# Side-chain swaps in a helical minibinder against a GIN domain protein

The starting design was an 86-residue helical minibinder that lay with its first two helices against strands and loops of the target, a putative auto-transporter adhesin head GIN domain-containing protein from Flavobacteriaceae.

Target: MRTILSLIAINLITWTASAQKEVTHELYKFSEVKAYDGITVKLIRSDVNKAVITGKDQSDVAFVNKSGRLKIRMKLDNFLDGHNTTVMLYHTETLVLLDVNEKAKIVSDDVQRSTSLEMRAQEGGELKLQIEAGKVDVKATTGGIVSLSGVSKVQDISVNTGGVVKNENLKTEQTNVSVNAGGTANVNASDIVDATVRAGGTINIYGNPKEVKETKFVGGNINSIQ

Starting design: SEAELAQLDDDVVKFKKNIARVLREFDGSGDRARARELLGRIKREIADVMEDFEMSDDPAVRRKARREARKLRARVDAALAYVDAN

Helix 1 ran along the target loop bearing L76, D77, F79, L80 and D81. Helix 2 touched the same loop and continued across a charged surface formed by the target's D37, K71, R73, E102 and E123, around Y36.

All structures were computed, and each effect came from comparing predicted interfaces, with nothing measured. Every mutant was made from, and judged against, the best design so far, called the reference.

## N18L

N18L, in helix 1, gave a predicted loss. The asparagine had hydrogen-bonded to the backbone of target L76 while resting against F79 and L80. Leucine kept the nonpolar contacts but could not make that bond, which probably mattered more than the added hydrophobicity.

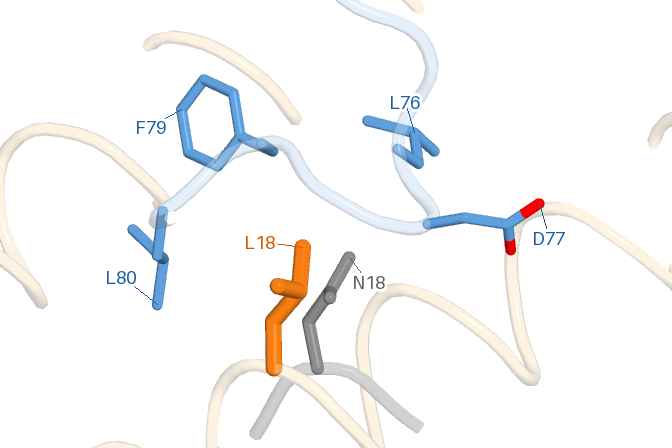
N18L beside target L76, D77, F79 and L80, with the old side chain gray, the new one orange and target residues blue. Each close-up shows one of several predicted models, with close polar atoms joined by dashes; the text counts only contacts that most of the models share.

## F15V

A large predicted loss followed F15V, and the binder could no longer be placed reliably. The helix 1 phenylalanine had leaned on target L76; valine may have been too short to cover it.

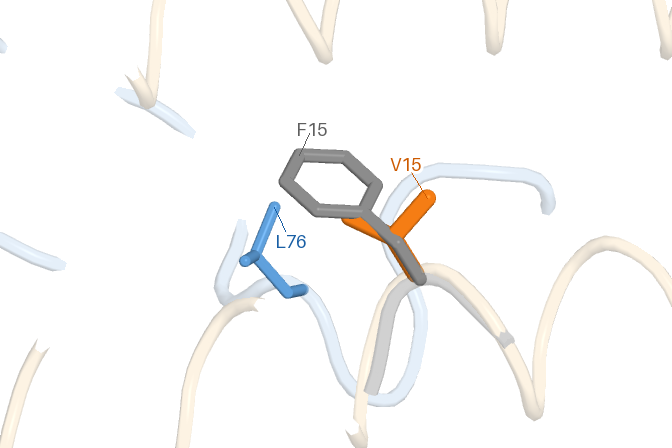
F15V laid onto the reference pose, with target L76.

## R41Y

R41Y, in helix 2, produced a predicted loss and an uncertain pose. Arginine had formed a salt bridge with target D37 and a hydrogen bond to the F79 backbone. Tyrosine, though long and polar, had no charge to offer the aspartate.

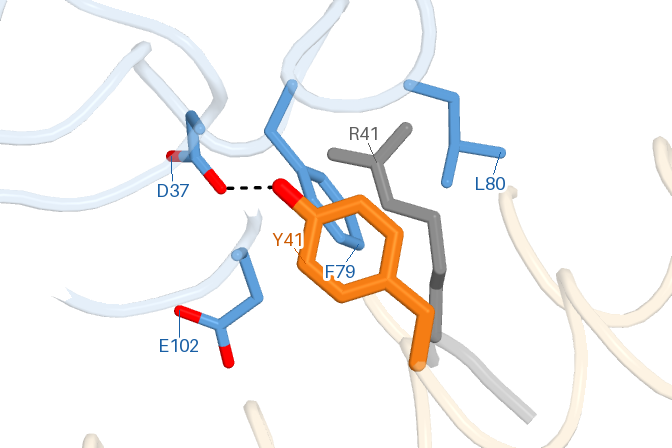
R41Y near target D37, F79, L80 and E102.

## R21K and V22Y

Together, R21K and V22Y brought a large predicted loss, with no dependable pose. In helix 1, R21 had paired with target D81, while V22 only grazed L80. Lysine's shorter reach or tyrosine's bulk could have been responsible, but the two were not separated.

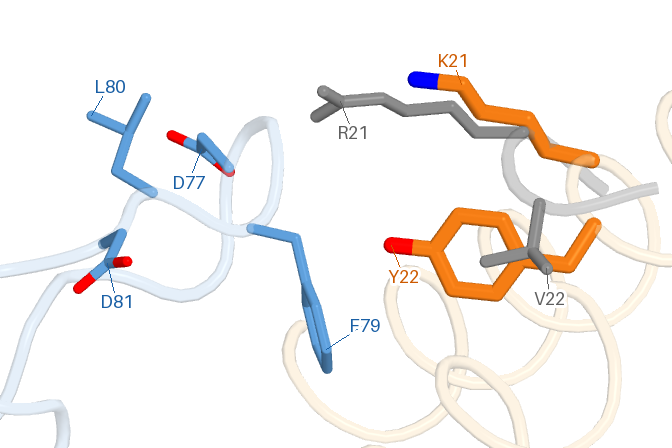
R21K and V22Y near target D77, F79, L80 and D81.

## R44Y

The predicted loss from R44Y was large. This helix 2 arginine had bridged the target's E102 and E123, and a neutral ring presumably suited that acidic pair poorly. The mutant's placement was too uncertain to show new contacts.

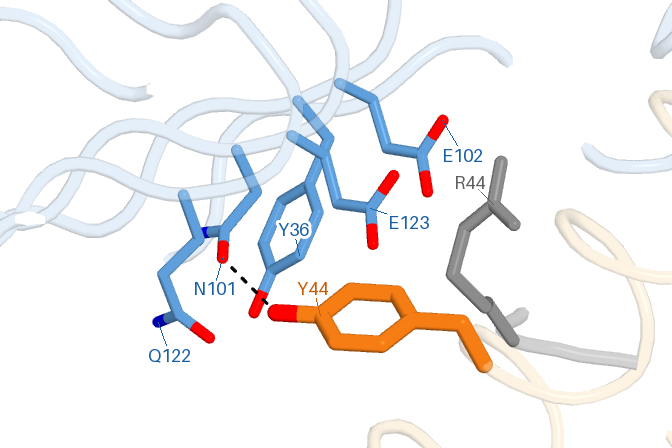
R44Y among target Y36, N101, E102, Q122 and E123.

## K14Y

K14Y also led to a large predicted loss and an unresolved pose. From helix 1, lysine had lain against target L76 and D77 and formed a salt bridge with the latter. Tyrosine could supply surface for packing, but no positive charge.

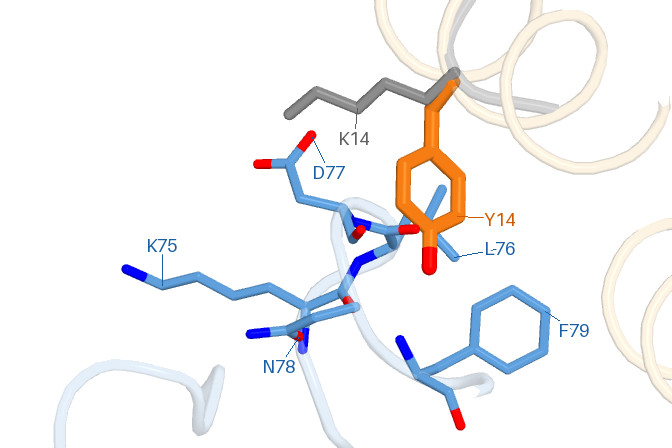
K14Y laid onto the reference pose, with the target loop from K75 to F79.

## R41V

With R41V came a large predicted loss, and no pose could be trusted. Valine lacked both the charge for target D37 and a donor for the F79 backbone. As tyrosine had also fallen short, arginine's long, charged side chain seemed to be what this position needed.

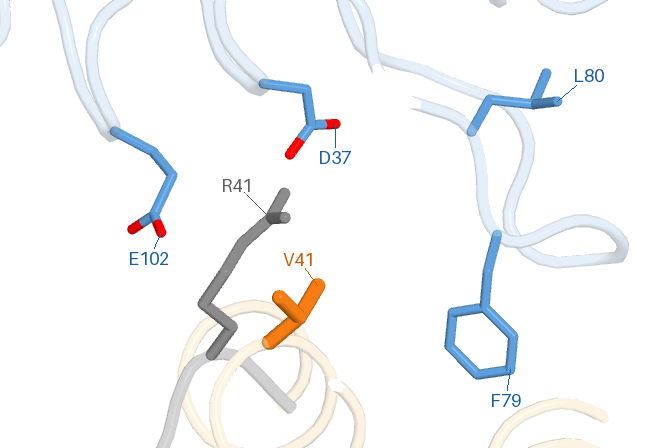
R41V near target D37, F79, L80 and E102.

## K14E

Reversing a charge with K14E caused a large predicted loss and left the placement in doubt. In the reference pose, glutamate would have faced the like charge of target D77. Both swaps here removed the salt bridge, the simplest explanation for their shared outcome.

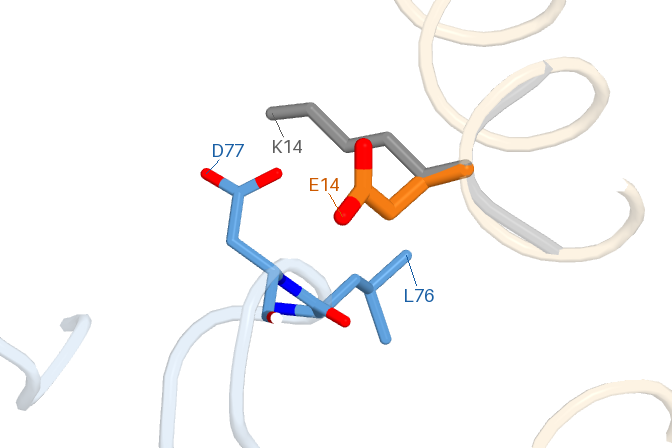
K14E laid onto the reference pose, with target L76 and D77.

## R44H

R44H registered a predicted loss. Histidine still touched target E102 and E123 and hydrogen-bonded to E102, but arginine's salt bridges were gone. Binder R41 also lost its bridge to D37, and binder D48 its polar links to Y36 and K71, suggesting that R44 helped seat the helix.

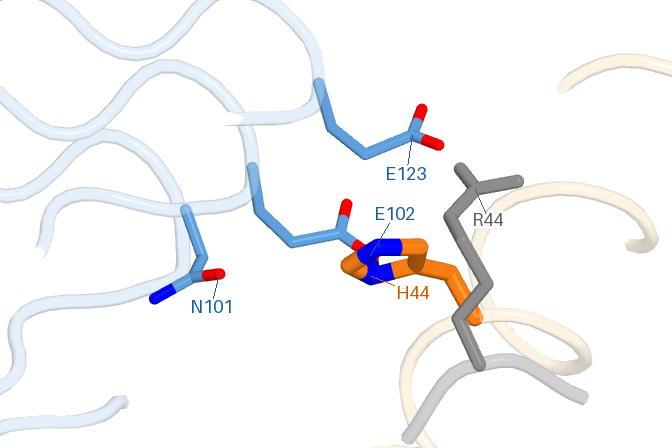
R44H beside target N101, E102 and E123.

## V22D

For V22D the prediction was a large loss, without a reliable pose. Valine's faint contact with target L80 hardly explained so much. A charge beside that leucine, or aspartate's poor fit to helices, may have contributed.

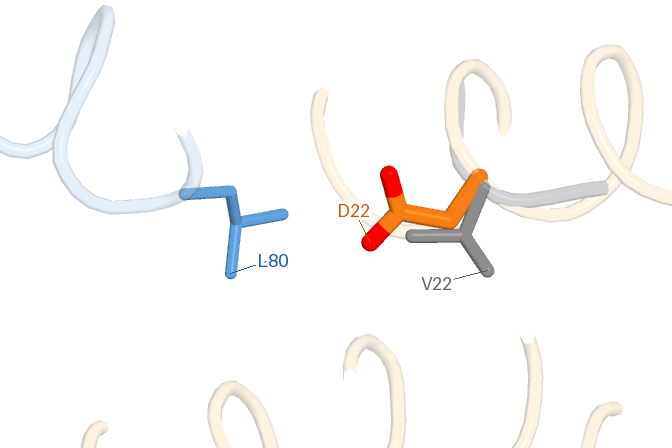
V22D laid onto the reference pose, with target L80.

## I42L

I42L, in helix 2, resulted in a large predicted loss and an ill-defined complex. Isoleucine had sat against target L80. Leucine is the same size and similarly nonpolar, so branching may have mattered, though the contacts did not show how.

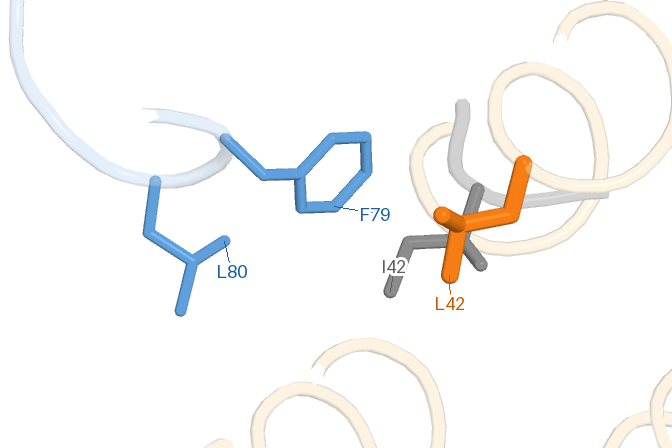
I42L beside target F79 and L80.

## N18D

A large predicted loss accompanied N18D, whose pose was unsettled. Aspartate has asparagine's shape but, like leucine, cannot donate a side-chain hydrogen bond to the target's L76 backbone. It would also have put a negative charge beside F79 and L80, perhaps explaining the heavier cost.

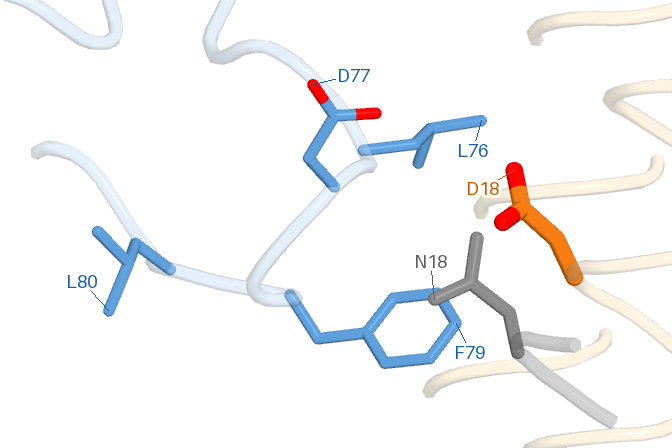
N18D beside target L76, D77, F79 and L80.

## D52M

D52M came out as a large predicted loss, again with no trustworthy placement. The helix 2 aspartate had formed a salt bridge with target K71, and neutral methionine was probably a poor substitute on this basic stretch of strand.

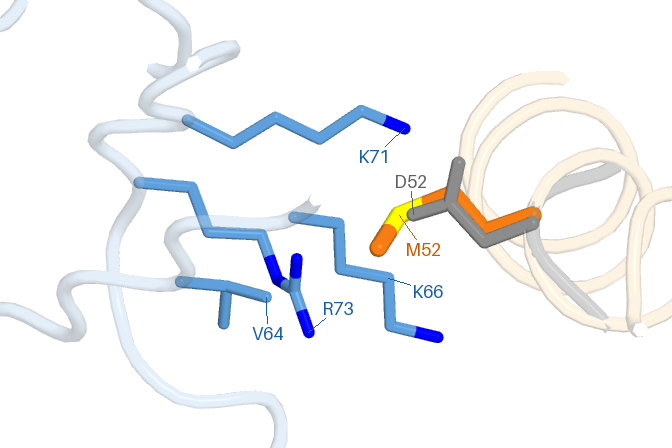
D52M laid onto the reference pose, with target V64, K66, K71 and R73.

## D48A and A69F

D48A with A69F yielded a predicted gain and became the reference. In helix 2, aspartate had hydrogen-bonded to target Y36 and paired with K71. Alanine gave up both interactions but still touched Y36, and a backbone hydrogen bond now linked it with K71.

Nearby, binder E51 took up a salt bridge with K71 and binder M55 met target K66, while binder E45 lost its bridge to R73. Binder position 69, in helix 3, made no lasting target contact before or after. Helix 2 may have resettled, but neither swap could be credited alone.

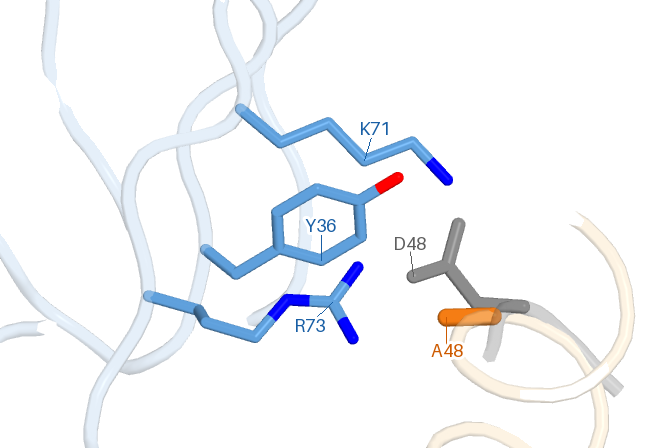
D48A beside target Y36, K71 and R73.

## E45R

E45R delivered a predicted gain and was carried forward. The helix 2 glutamate had sat close to target D37, acid against acid. Arginine turned that into a salt bridge, kept the contacts with L76 and F79, and hydrogen-bonded to the M74 backbone. It also lay against the like-charged target R73, a cost apparently outweighed by the new bonds.

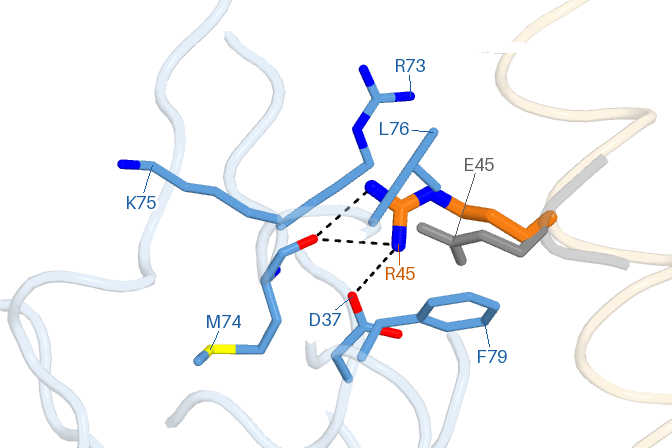
E45R among target D37, R73, M74, K75, L76 and F79.

## N18P

The outcome of N18P was a large predicted loss. Asparagine had still been bonded to the target's L76 backbone and in contact with L80; proline merely brushed L76, F79 and L80. Like leucine and aspartate it lacked a side-chain donor, and it may also have distorted helix 1.

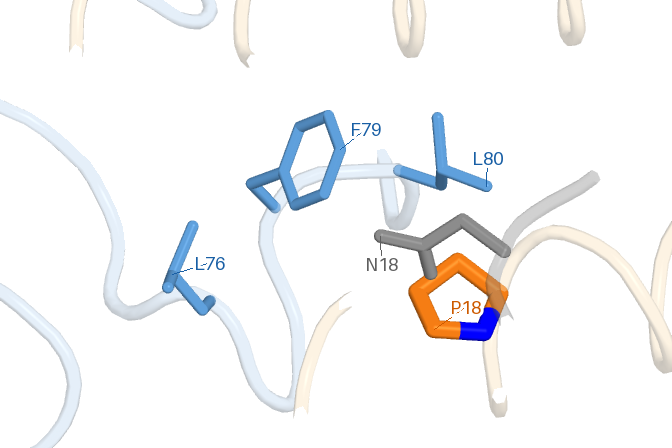
N18P beside target L76, F79 and L80.

## A48N

A48N made a predicted gain and became the reference. By this stage, the alanine had only marginal contact with target Y36, K71 and R73. Asparagine settled against Y36 and hydrogen-bonded to K71 and R73, with a backbone bond to K71 as well. A small amide seemed to suit this polar gap, even though binder R44 lost its salt bridge to E123.

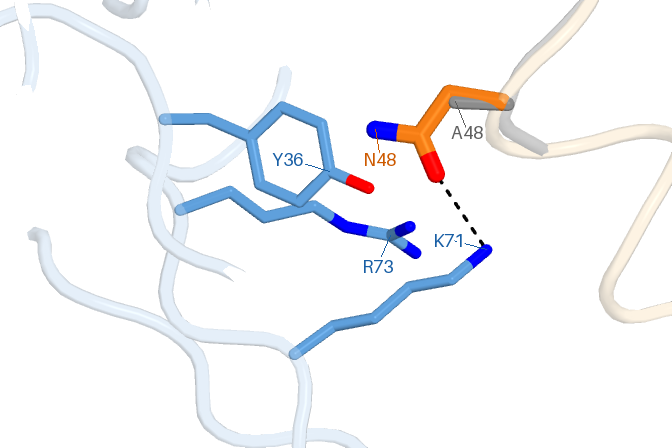
A48N beside target Y36, K71 and R73, with the old binder laid onto the new pose.

## D11I and R44N

Combining D11I and R44N gave a predicted loss. In helix 1, isoleucine touched target L76, as aspartate had. At position 44, asparagine hydrogen-bonded to target E123 but gave up arginine's packing and its salt bridge to E102. That echoed the earlier swaps there, although D11I was never tested alone.

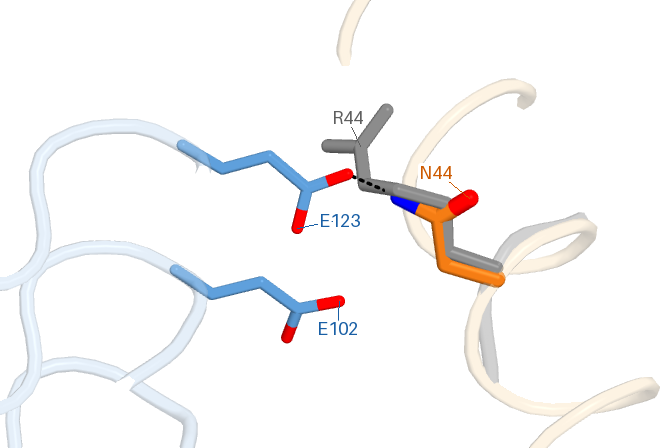
R44N beside target E102 and E123.

## What the target wants from a binder

The best design carried E45R, D48N (by way of alanine) and A69F. It represented a large predicted gain over the start, and its interface was modelled with confidence.

Final design: SEAELAQLDDDVVKFKKNIARVLREFDGSGDRARARELLGRIKRRIANVMEDFEMSDDPAVRRKARREFRKLRARVDAALAYVDAN

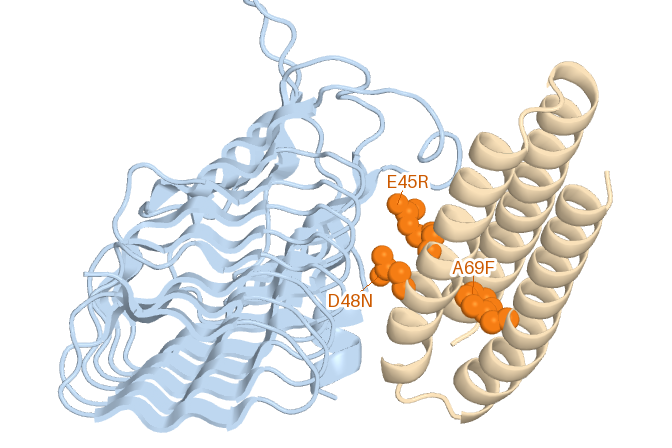
The final complex, with the target pale blue, the binder pale orange and side chains that differ from the start as orange spheres.

Against the target's L76 to D81 loop, the predictions favored close nonpolar cover from binder F15 and I42, a side-chain hydrogen bond donor at N18, and a positive charge at K14 for D77. Binder R21 paired with D81, though its contribution was not isolated.

Along helix 2, they favored matching the target's charges: arginines at 41 and 45 for D37 and the loop backbone, and at 44 for E102. A small amide at 48 fitted among target Y36, K71 and R73. Beyond it, binder D52 paired with K71 and R73, E51 paired with target R69 and K71, and M55 rested on K66.

The predictions argued against neutralizing binder positions 14, 41, 44 or 52, placing acids at 14, 18, 22 or 45, putting proline at 18, and shrinking F15. Even a swap as conservative as I42L was disfavored beside the target's nonpolar loop residues.